The target is a helicase associated domain-containing protein from Micrococcaceae, of which the sequence studied here may be one domain.

Target sequence: MTSWNISRHPEWDQLLLAGITVREIAELCHRGPATIHYHLRRREHYEPGFRAKHEAAVAARNKNRPSSIWRRQATELAAFHAEHKRLPRSTGDRAERSLHHWLAAQRKEFQSGQLPAAKIMLLQDVPDWHIDPRQRELDERWSDRFEALVQYVAENGQFPRYRTYTSAKEHSLGIWLHNQRQRRTEGKLAAWRRDALDHELAGWRSYS

The site is largely helical and mixes charged and polar side chains with a few hydrophobic ones. The binder is a nanobody, and both chains are numbered sequentially rather than by an antibody convention.

Starting nanobody: EVQLVESGGGLVQAGGSLRLSCVASGIISGFYSMAWYRQPPGNERDWVATIMPDGTLYADSVKGRFTVSRDNAKNTLYLQMNSLEPEDTATYYCWDYDLGIWGQGTLVTVSS

Here is the predicted structure of the unmutated complex.
């Protein structure tokens, strides 16, 4: 018997390890503090030392006070979002592009676990600040193409061919599939994409 | 938002040559396999040529006359069209297989 996915809230785990307190998480997530406290107790049960990591991160938090320059950028981001109801894009005017690149740097630090809690708290007024909308769009397009391939194989009983194809649809999907095979061989196919292909399309890895 | 922008179309005499370009605007990842399609007036889009990392493919109607190439440093796809015929008259589109997106097209008119 194995225990997979023992954390029901990996987003809370990331906040806890960043030094965000139980009370702060409860306020941010619109939950009771007891709910977050119970989660922390469960995490400690399954991962001994988790509470100590949280406590160490809380203690370190005051050493990472953001500069006035950094806080000005966070204020500008919040103002941008309040006005536009979206995140800044790389295709906007100079001010918008500057906010876009600044926010991308914050995301990189967050994903690597290097963004201090004090900075995370100042960014939490901006919904979805930690999600890269460009990567989300690219992943959605990939998923649309993947679903089209799954449908094609279900309807035709075979993988699409790009050299001996019989339709424009087969040709397009055949090239797309070839690209996934090439990226897998090169070690450049993201694990979740490989897993999706493996799960839905037995035999996709090679021509037969 | 990533966009593909075609250029280089125009009016050319039969037997002439023209080079089309397709530039990816913005930073894209996975720029890998690309194609040219064309849509003759009143007809559906027809495949013209595909470039992949490991080779190229051409429609029979353009083999020996058209050459697809790319400059990855510039995120640009090219189509060199030689020995043009009136039947080559069409709006030419570039296509990115990974992103599943089209460019806006560039018109090529070949006069007799």
């Amino acid at each position: 018997m194995t225990s997979w996915n023992i954390s029901r809230h990996p987003e809370w785990d990331q906040l806890l390890l960043a030094g965000i307190t139980v009370r702060e998480i409860a306020e941010l997530c619109h939950r009771g503090p007891a709910t977050i406290h119970y989660h922390l107790r469960r995490r400690e049960h399954y991962e001994p030392g988790f509470r100590a990591k949280h406590e160490a991160a809380v203690a370190a938090r005051n050493k990472n006070r953001p500069s006035s320059i950094w806080r000005r950028q966070a204020t500008e981001l919040a103002a941008f979002h309040a006005e536009h109801k979206r995140l800044p894009r790389s295709t906007g005017d100079r001010a918008e592009r500057s906010l876009h690149h600044w926010l991308a740097a914050q995301r990189k630090e967050f994903q690597s676990g290097q963004l201090p809690a004090a900075k995370i708290m100042l960014l939490q007024d901006v919904p979805d600040w930690h999600i890269d909308p460009r990567q989300r769009e690219l992943d959605e397009r990939w998923s649309d193409r993947f679903e089209a391939l799954v449908q094609y194989v279900a309807e035709n009983g075979q993988f699409p061919r790009y050299r001996t194809y019989t339709s424009a649809k087969e040709h397009s999907l055949g090239i797309w599939l070839h690209n996934q095979r090439q990226r897998r061989t090169e070690g450049k196919l993201a694990a979740w994409r490989r897993d999706a292909l493996d799960h839905e399309l037995a035999g996709w890895r090679s021509y037969s | 938002e990533v966009q593909l922008v075609e250029s280089g179309g125009g009016l050319v005499q039969a037997g002439g040559s023209l080079r089309l370009s397709c530039v990816a605007s913005g930073i894209i990842s996975g720029f890998y396999s690309m194609a040219w399609y064309r849509q003759p007036p009143g007809n559906e889009r027809d495949w013209v040529a595909t470039i992949m990392p490991d080779g190229t493919l051409y429609a029979d109607s353009v083999k020996g006359r058209f050459t697809v190439s790319r400059d990855n440093a510039k995120n640009t796809l090219y189509l060199q069209m030689n020995s043009l015929e009136p039947e080559d008259t069409a709006t030419y589109y570039c296509w990115d297989y990974d992103l599943g997106i089209w460019g806006q097209g560039t018109l090529v008119t070949v006069s007799s």

Below, residues numbered 134 or higher belong to the target, and all others to the binder. All structures and binding outcomes are computed, not measured. Each step mutates the template, the best design so far, and is compared with it.

## Step 1: positions 31, 52 and 54

Mutating phenylalanine 31 to tyrosine, methionine 52 to phenylalanine and aspartate 54 to glycine is predicted to weaken binding. In the template's CDR2, Met52 rests against the target's Tyr162, Ile175 and His178, while Asp54 hydrogen-bonds to His178 and Gln182. Phe31 has no stable contact. The variant cannot be placed reliably, so disruption of CDR2 is only a plausible cause.

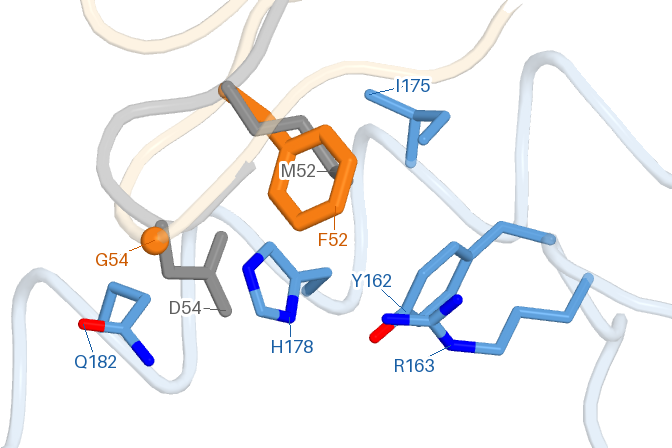
Methionine 52 to phenylalanine and aspartate 54 to glycine (old gray, new orange), near target Tyr162 and His178 (blue). The close-ups each come from a single predicted structure, whose polar contacts are dashed; only those that persist from model to model count as bonds in the text.

## Step 2: positions 27, 50 and 98

Introduced together, isoleucine 27 to glutamate, threonine 50 to arginine and aspartate 98 to serine greatly loosen predicted binding. Ile27 bonds through its backbone to Arg134, and Thr50 grazes His171 and Ile175. In CDR3, Asp98 forms a salt bridge with Arg183 that serine cannot replace, although without a dependable model the blame cannot be apportioned.

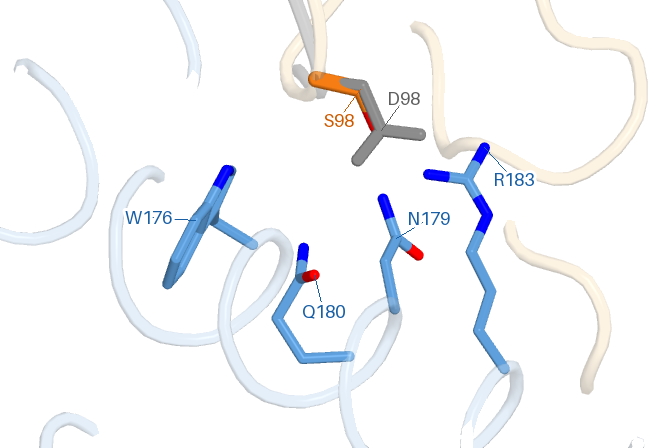
Aspartate 98 to serine, overlaid on the template's pose, near target Asn179 and Arg183.

## Step 3: position 57

With leucine 57 to glutamine, predicted binding improves. The CDR2 leucine lies against Tyr162, whereas glutamine hydrogen-bonds to that residue's backbone and to His171, which loses its bond to the binder's Tyr97. An amide appears to suit these polar groups better than a hydrocarbon does. This variant becomes the template.

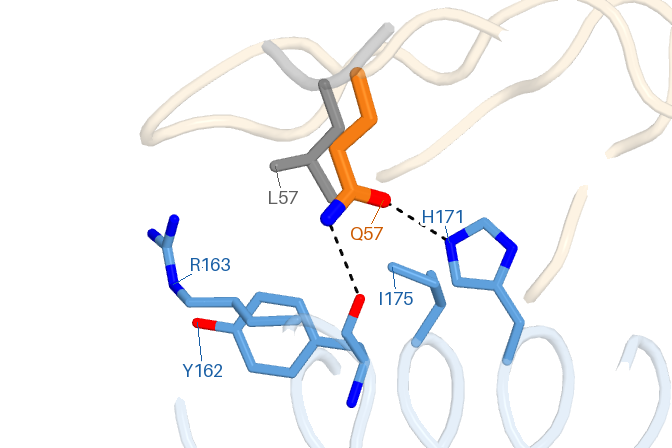
Leucine 57 to glutamine, near target Tyr162 and His171.

## Step 4: positions 33, 99 and 100

For serine 33 to tyrosine, leucine 99 to phenylalanine and glycine 100 to proline, modelled affinity falls. Tyr33 exchanges serine's hydrogen bond to Asn179 for one to His178, while Phe99 meets Leu138 and Pro100 meets Arg141. However, the binder's Tyr32 loses its hold on Asn179, Arg183 and Glu186, perhaps displaced by its bulky new neighbor.

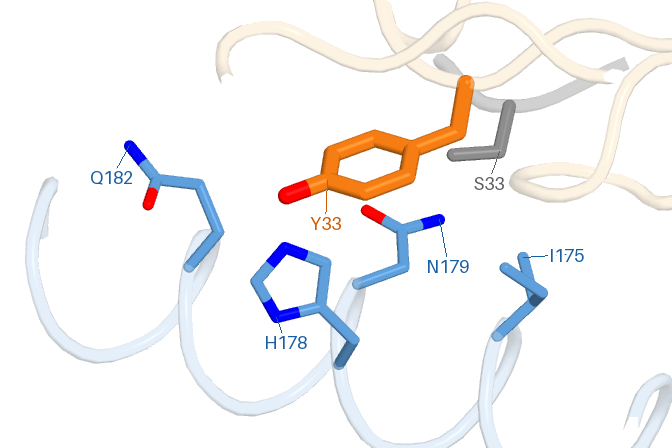
Serine 33 to tyrosine, near target His178, Asn179 and Gln182.

## Step 5: positions 52, 54 and 98

As a result of methionine 52 to phenylalanine, aspartate 54 to glycine and aspartate 98 to asparagine, much predicted affinity is lost. No trustworthy pose emerges. Asparagine keeps aspartate's shape but not its charge, so losing the Arg183 salt bridge may compound the changes beside Tyr162 and His178.

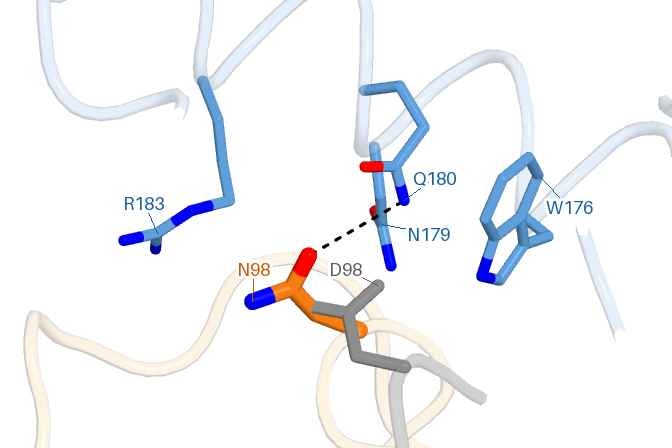
Aspartate 98 to asparagine, near target Gln180 and Arg183.

## Step 6: position 98

Aspartate 98 to glycine alone is predicted to weaken binding. The Arg183 salt bridge and hydrogen bonds to Asn179 and Gln180 disappear. New contacts elsewhere, including a bridge from the binder's Asp54 to Arg163, apparently fail to make up for the missing carboxylate.

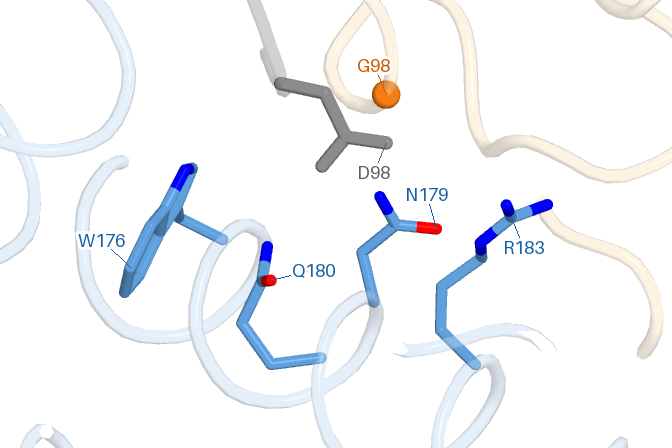
Aspartate 98 to glycine, near target Asn179, Gln180 and Arg183.

## Step 7: position 54

Built into the template, aspartate 54 to alanine loosens modelled binding. A methyl group cannot hydrogen-bond to His178, and it only brushes that residue and Tyr162. The backbone bond from the binder's Tyr97 to Arg145 also goes, which may contribute.

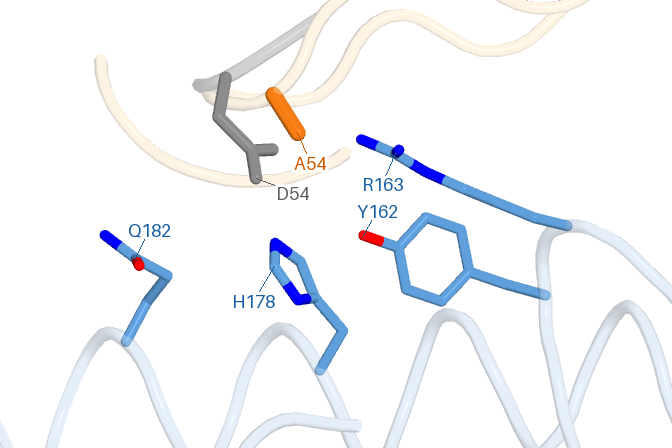
Aspartate 54 to alanine, near target Tyr162 and His178.

## Step 8: positions 97, 98 and 101

With tyrosine 97 to methionine, aspartate 98 to serine and isoleucine 101 to threonine, predicted binding deteriorates sharply. CDR3 gives up the ring against Ser172 and Ile175, the charge facing Arg183 and some bulk beside Arg141. These losses probably accumulate, but the variant's placement is uncertain.

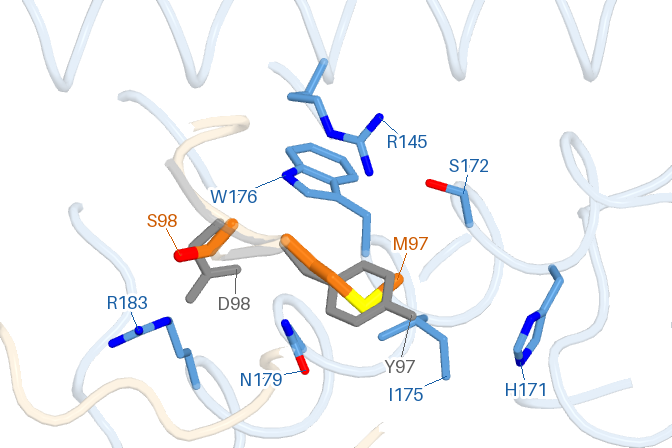
Tyrosine 97 to methionine and aspartate 98 to serine, overlaid on the template's pose, near target Ile175 and Arg183.

## Step 9: position 97

For the tyrosine 97 to valine variant, computed affinity falls. Valine sits against Ile175, Trp176 and Asn179, but the Ser172 contact and the backbone bond to Arg145 are lost. Hydrophobicity alone seems insufficient, and the ring's reach may matter.

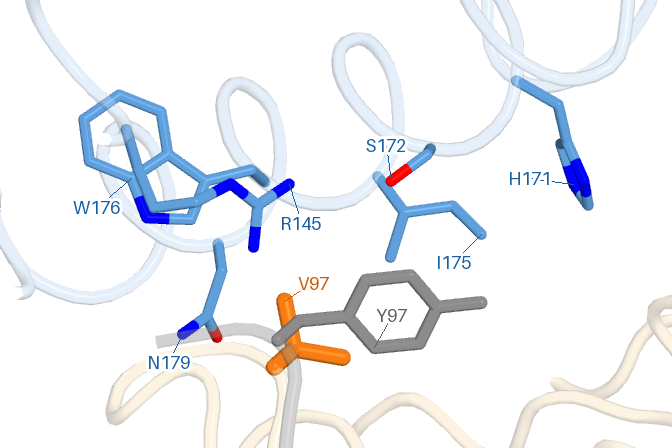
Tyrosine 97 to valine, near target Ser172, Ile175 and Trp176.

## Step 10: positions 26, 32 and 33

Mutating glycine 26 to leucine, tyrosine 32 to asparagine and serine 33 to tyrosine costs predicted affinity. In CDR1, Tyr32 lies along Asn179, Gln182 and Arg183 and hydrogen-bonds to Glu186, whereas neither Asn32 nor Leu26 finds a lasting partner. Tyr33 contacts His178, Asn179 and Gln182, seemingly without compensating.

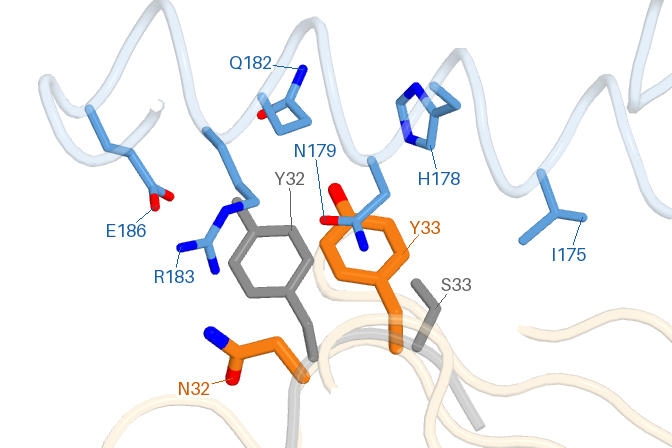
Serine 33 to tyrosine and tyrosine 32 to asparagine, near target Asn179 and Glu186.

## Step 11: positions 32, 97 and 98

Tyrosine 32 to lysine, tyrosine 97 to threonine and aspartate 98 to glycine are together predicted to weaken binding severely. The rings against Gln182 and Ile175 vanish along with the Arg183 salt bridge. Lysine might also repel that arginine, though no reliable structure supports this.

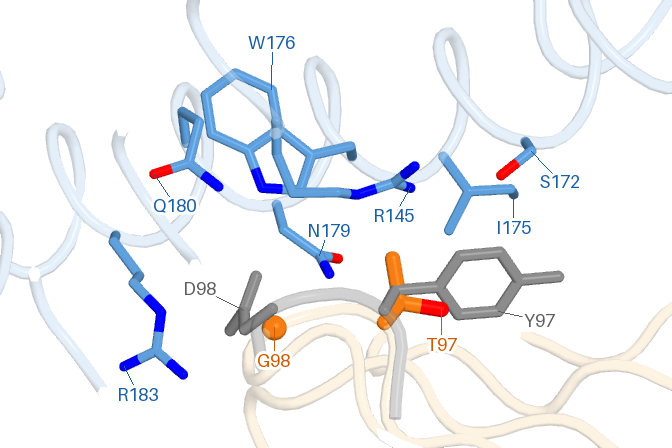
Tyrosine 97 to threonine and aspartate 98 to glycine, overlaid on the template's pose, near target Ile175 and Arg183.

## Step 12: position 32

On its own, tyrosine 32 to leucine roughly preserves predicted binding. Leucine still leans on Asn179 and Arg183 but cannot bond to Glu186. Packing may thus matter more than the hydroxyl, although a new bridge from the binder's Asp54 to Arg163 could mask a loss. The template keeps tyrosine.

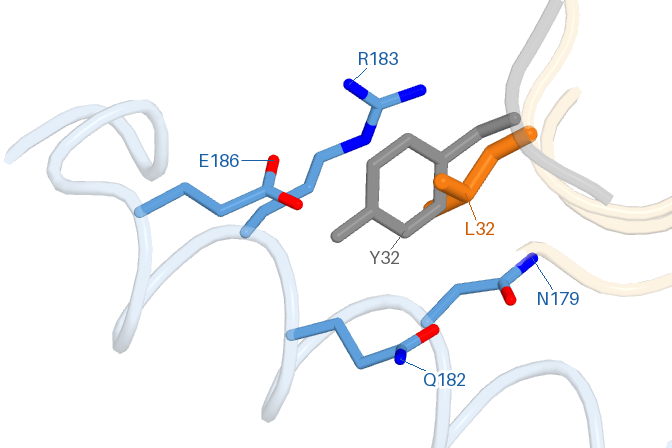
Tyrosine 32 to leucine, near target Asn179, Arg183 and Glu186.

## Step 13: positions 26, 97 and 98

With glycine 26 to tryptophan, tyrosine 97 to phenylalanine and aspartate 98 to tyrosine, computed binding deteriorates markedly. Gly26 only skims Arg134, and position 97 retains a ring, so replacing the acid facing Arg183 is a likely cause. The mutations are not separated, however, and the pose is unresolved.

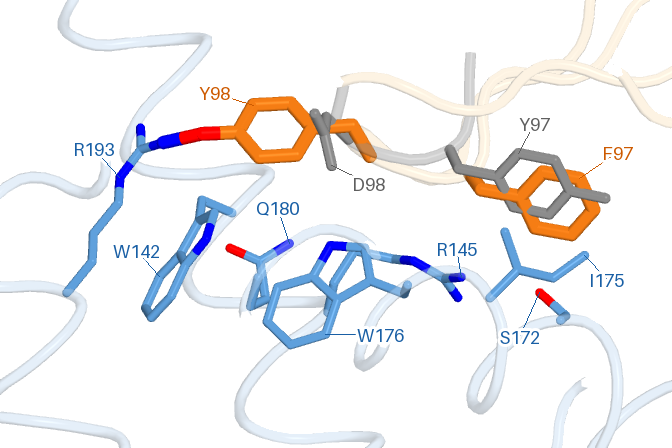
Aspartate 98 to tyrosine and tyrosine 97 to phenylalanine, near target Ile175, Trp176 and Gln180.

## Step 14: position 98

For aspartate 98 to glutamate, expected affinity stays about level. The longer acid loses the Asn179 hydrogen bond, keeps its links to Gln180 and Arg183, and forms a salt bridge with Arg193. Beside the glycine result, this suggests that charge matters more than exact length. The template retains aspartate.

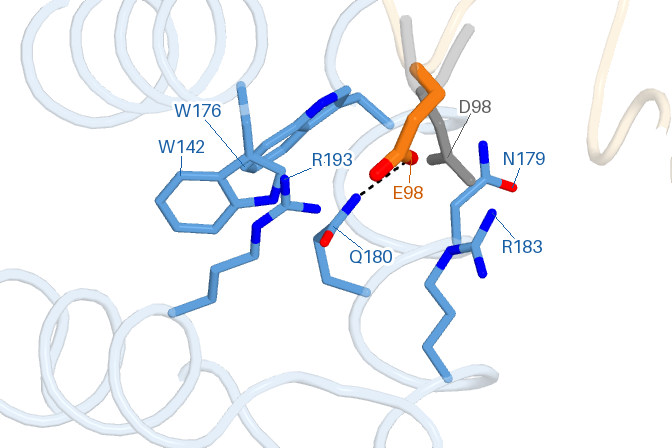
Aspartate 98 to glutamate, near target Arg183 and Arg193.

## Step 15: positions 29, 53 and 100

As a result of serine 29 to phenylalanine, proline 53 to lysine and glycine 100 to glutamine, predicted affinity is gained. Lys53 pairs with Glu186 where proline had no partner. Unlike glycine, Gln100 lies closely along Arg141 and Arg145, and its backbone bonds to Arg141. Position 29 remains out of contact. The additions presumably outweigh contacts lost by the binder's Tyr97 and Ile101, and all three mutations enter the template.

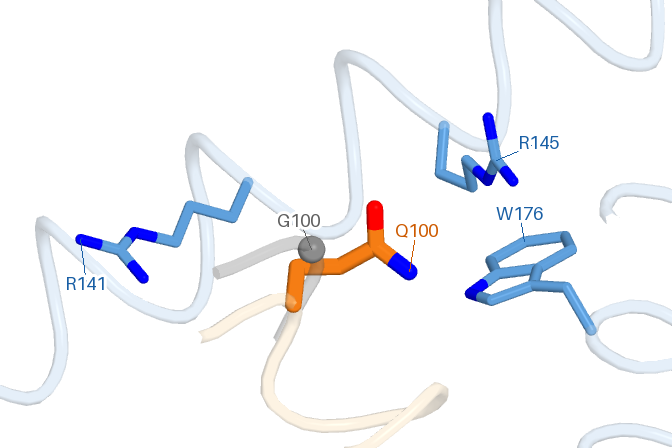
Glycine 100 to glutamine, near target Arg141 and Arg145.

## Step 16: positions 28, 30 and 33

Isoleucine 28 to leucine, glycine 30 to aspartate and serine 33 to threonine are predicted to strengthen binding. Asp30 gains a salt bridge with Lys188 and a backbone bond to Arg183. Thr33 keeps serine's hydrogen bond to Asn179 and adds packing there, plausibly through its methyl group. Position 28 makes no persistent contact. Individual contributions are unknown, and all three are carried forward.

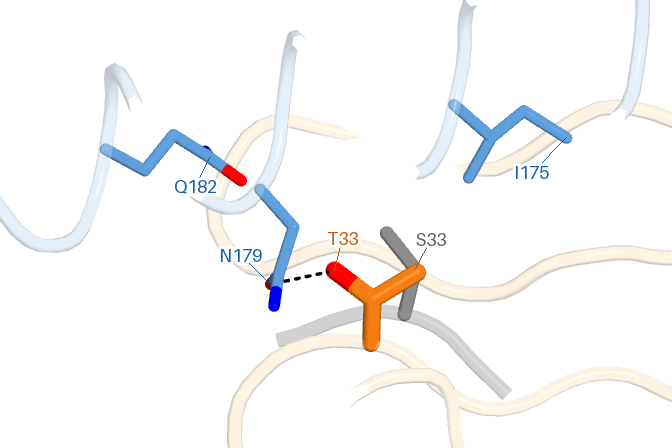
Serine 33 to threonine, near target Ile175, Asn179 and Gln182.

## The resulting design

The best design combines the mutations of steps 3, 15 and 16. It is predicted to bind far better than the start, with moderate confidence in its modelled interface.

Final nanobody: EVQLVESGGGLVQAGGSLRLSCVASGILFDFYTMAWYRQPPGNERDWVATIMKDGTQYADSVKGRFTVSRDNAKNTLYLQMNSLEPEDTATYYCWDYDLQIWGQGTLVTVSS

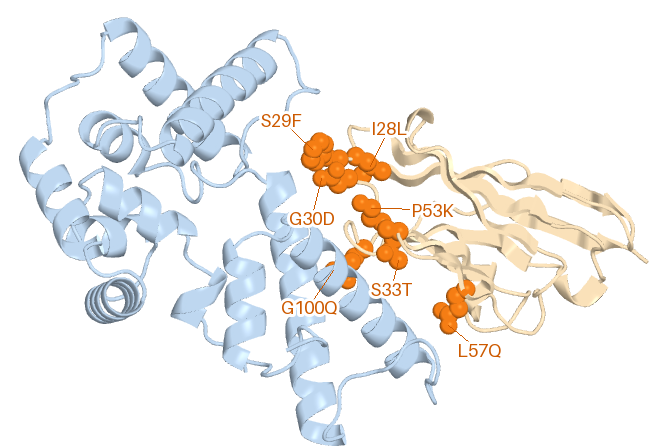
The final complex, with the target pale blue, the binder pale orange and mutated side chains as orange spheres.

The predictions favor an acid at binder position 98 facing Arg183, aspartate at 54 beside His178, and glutamine at 57 for Tyr162 and His171. For packing, they favor tyrosine at 97 against Ile175, and tyrosine or leucine at 32 against Arg183. Supported only in combination are Lys53 and Asp30, complementing the target's Glu186 and Lys188, Gln100 along Arg141 and Arg145, and a small hydroxyl-bearing residue at 33.

They disfavor removing the acids at 54 and 98 or shrinking Tyr97. Less certainly, since these changes never occur alone, they also argue against tyrosine at 33, phenylalanine at 52, and asparagine or lysine at 32.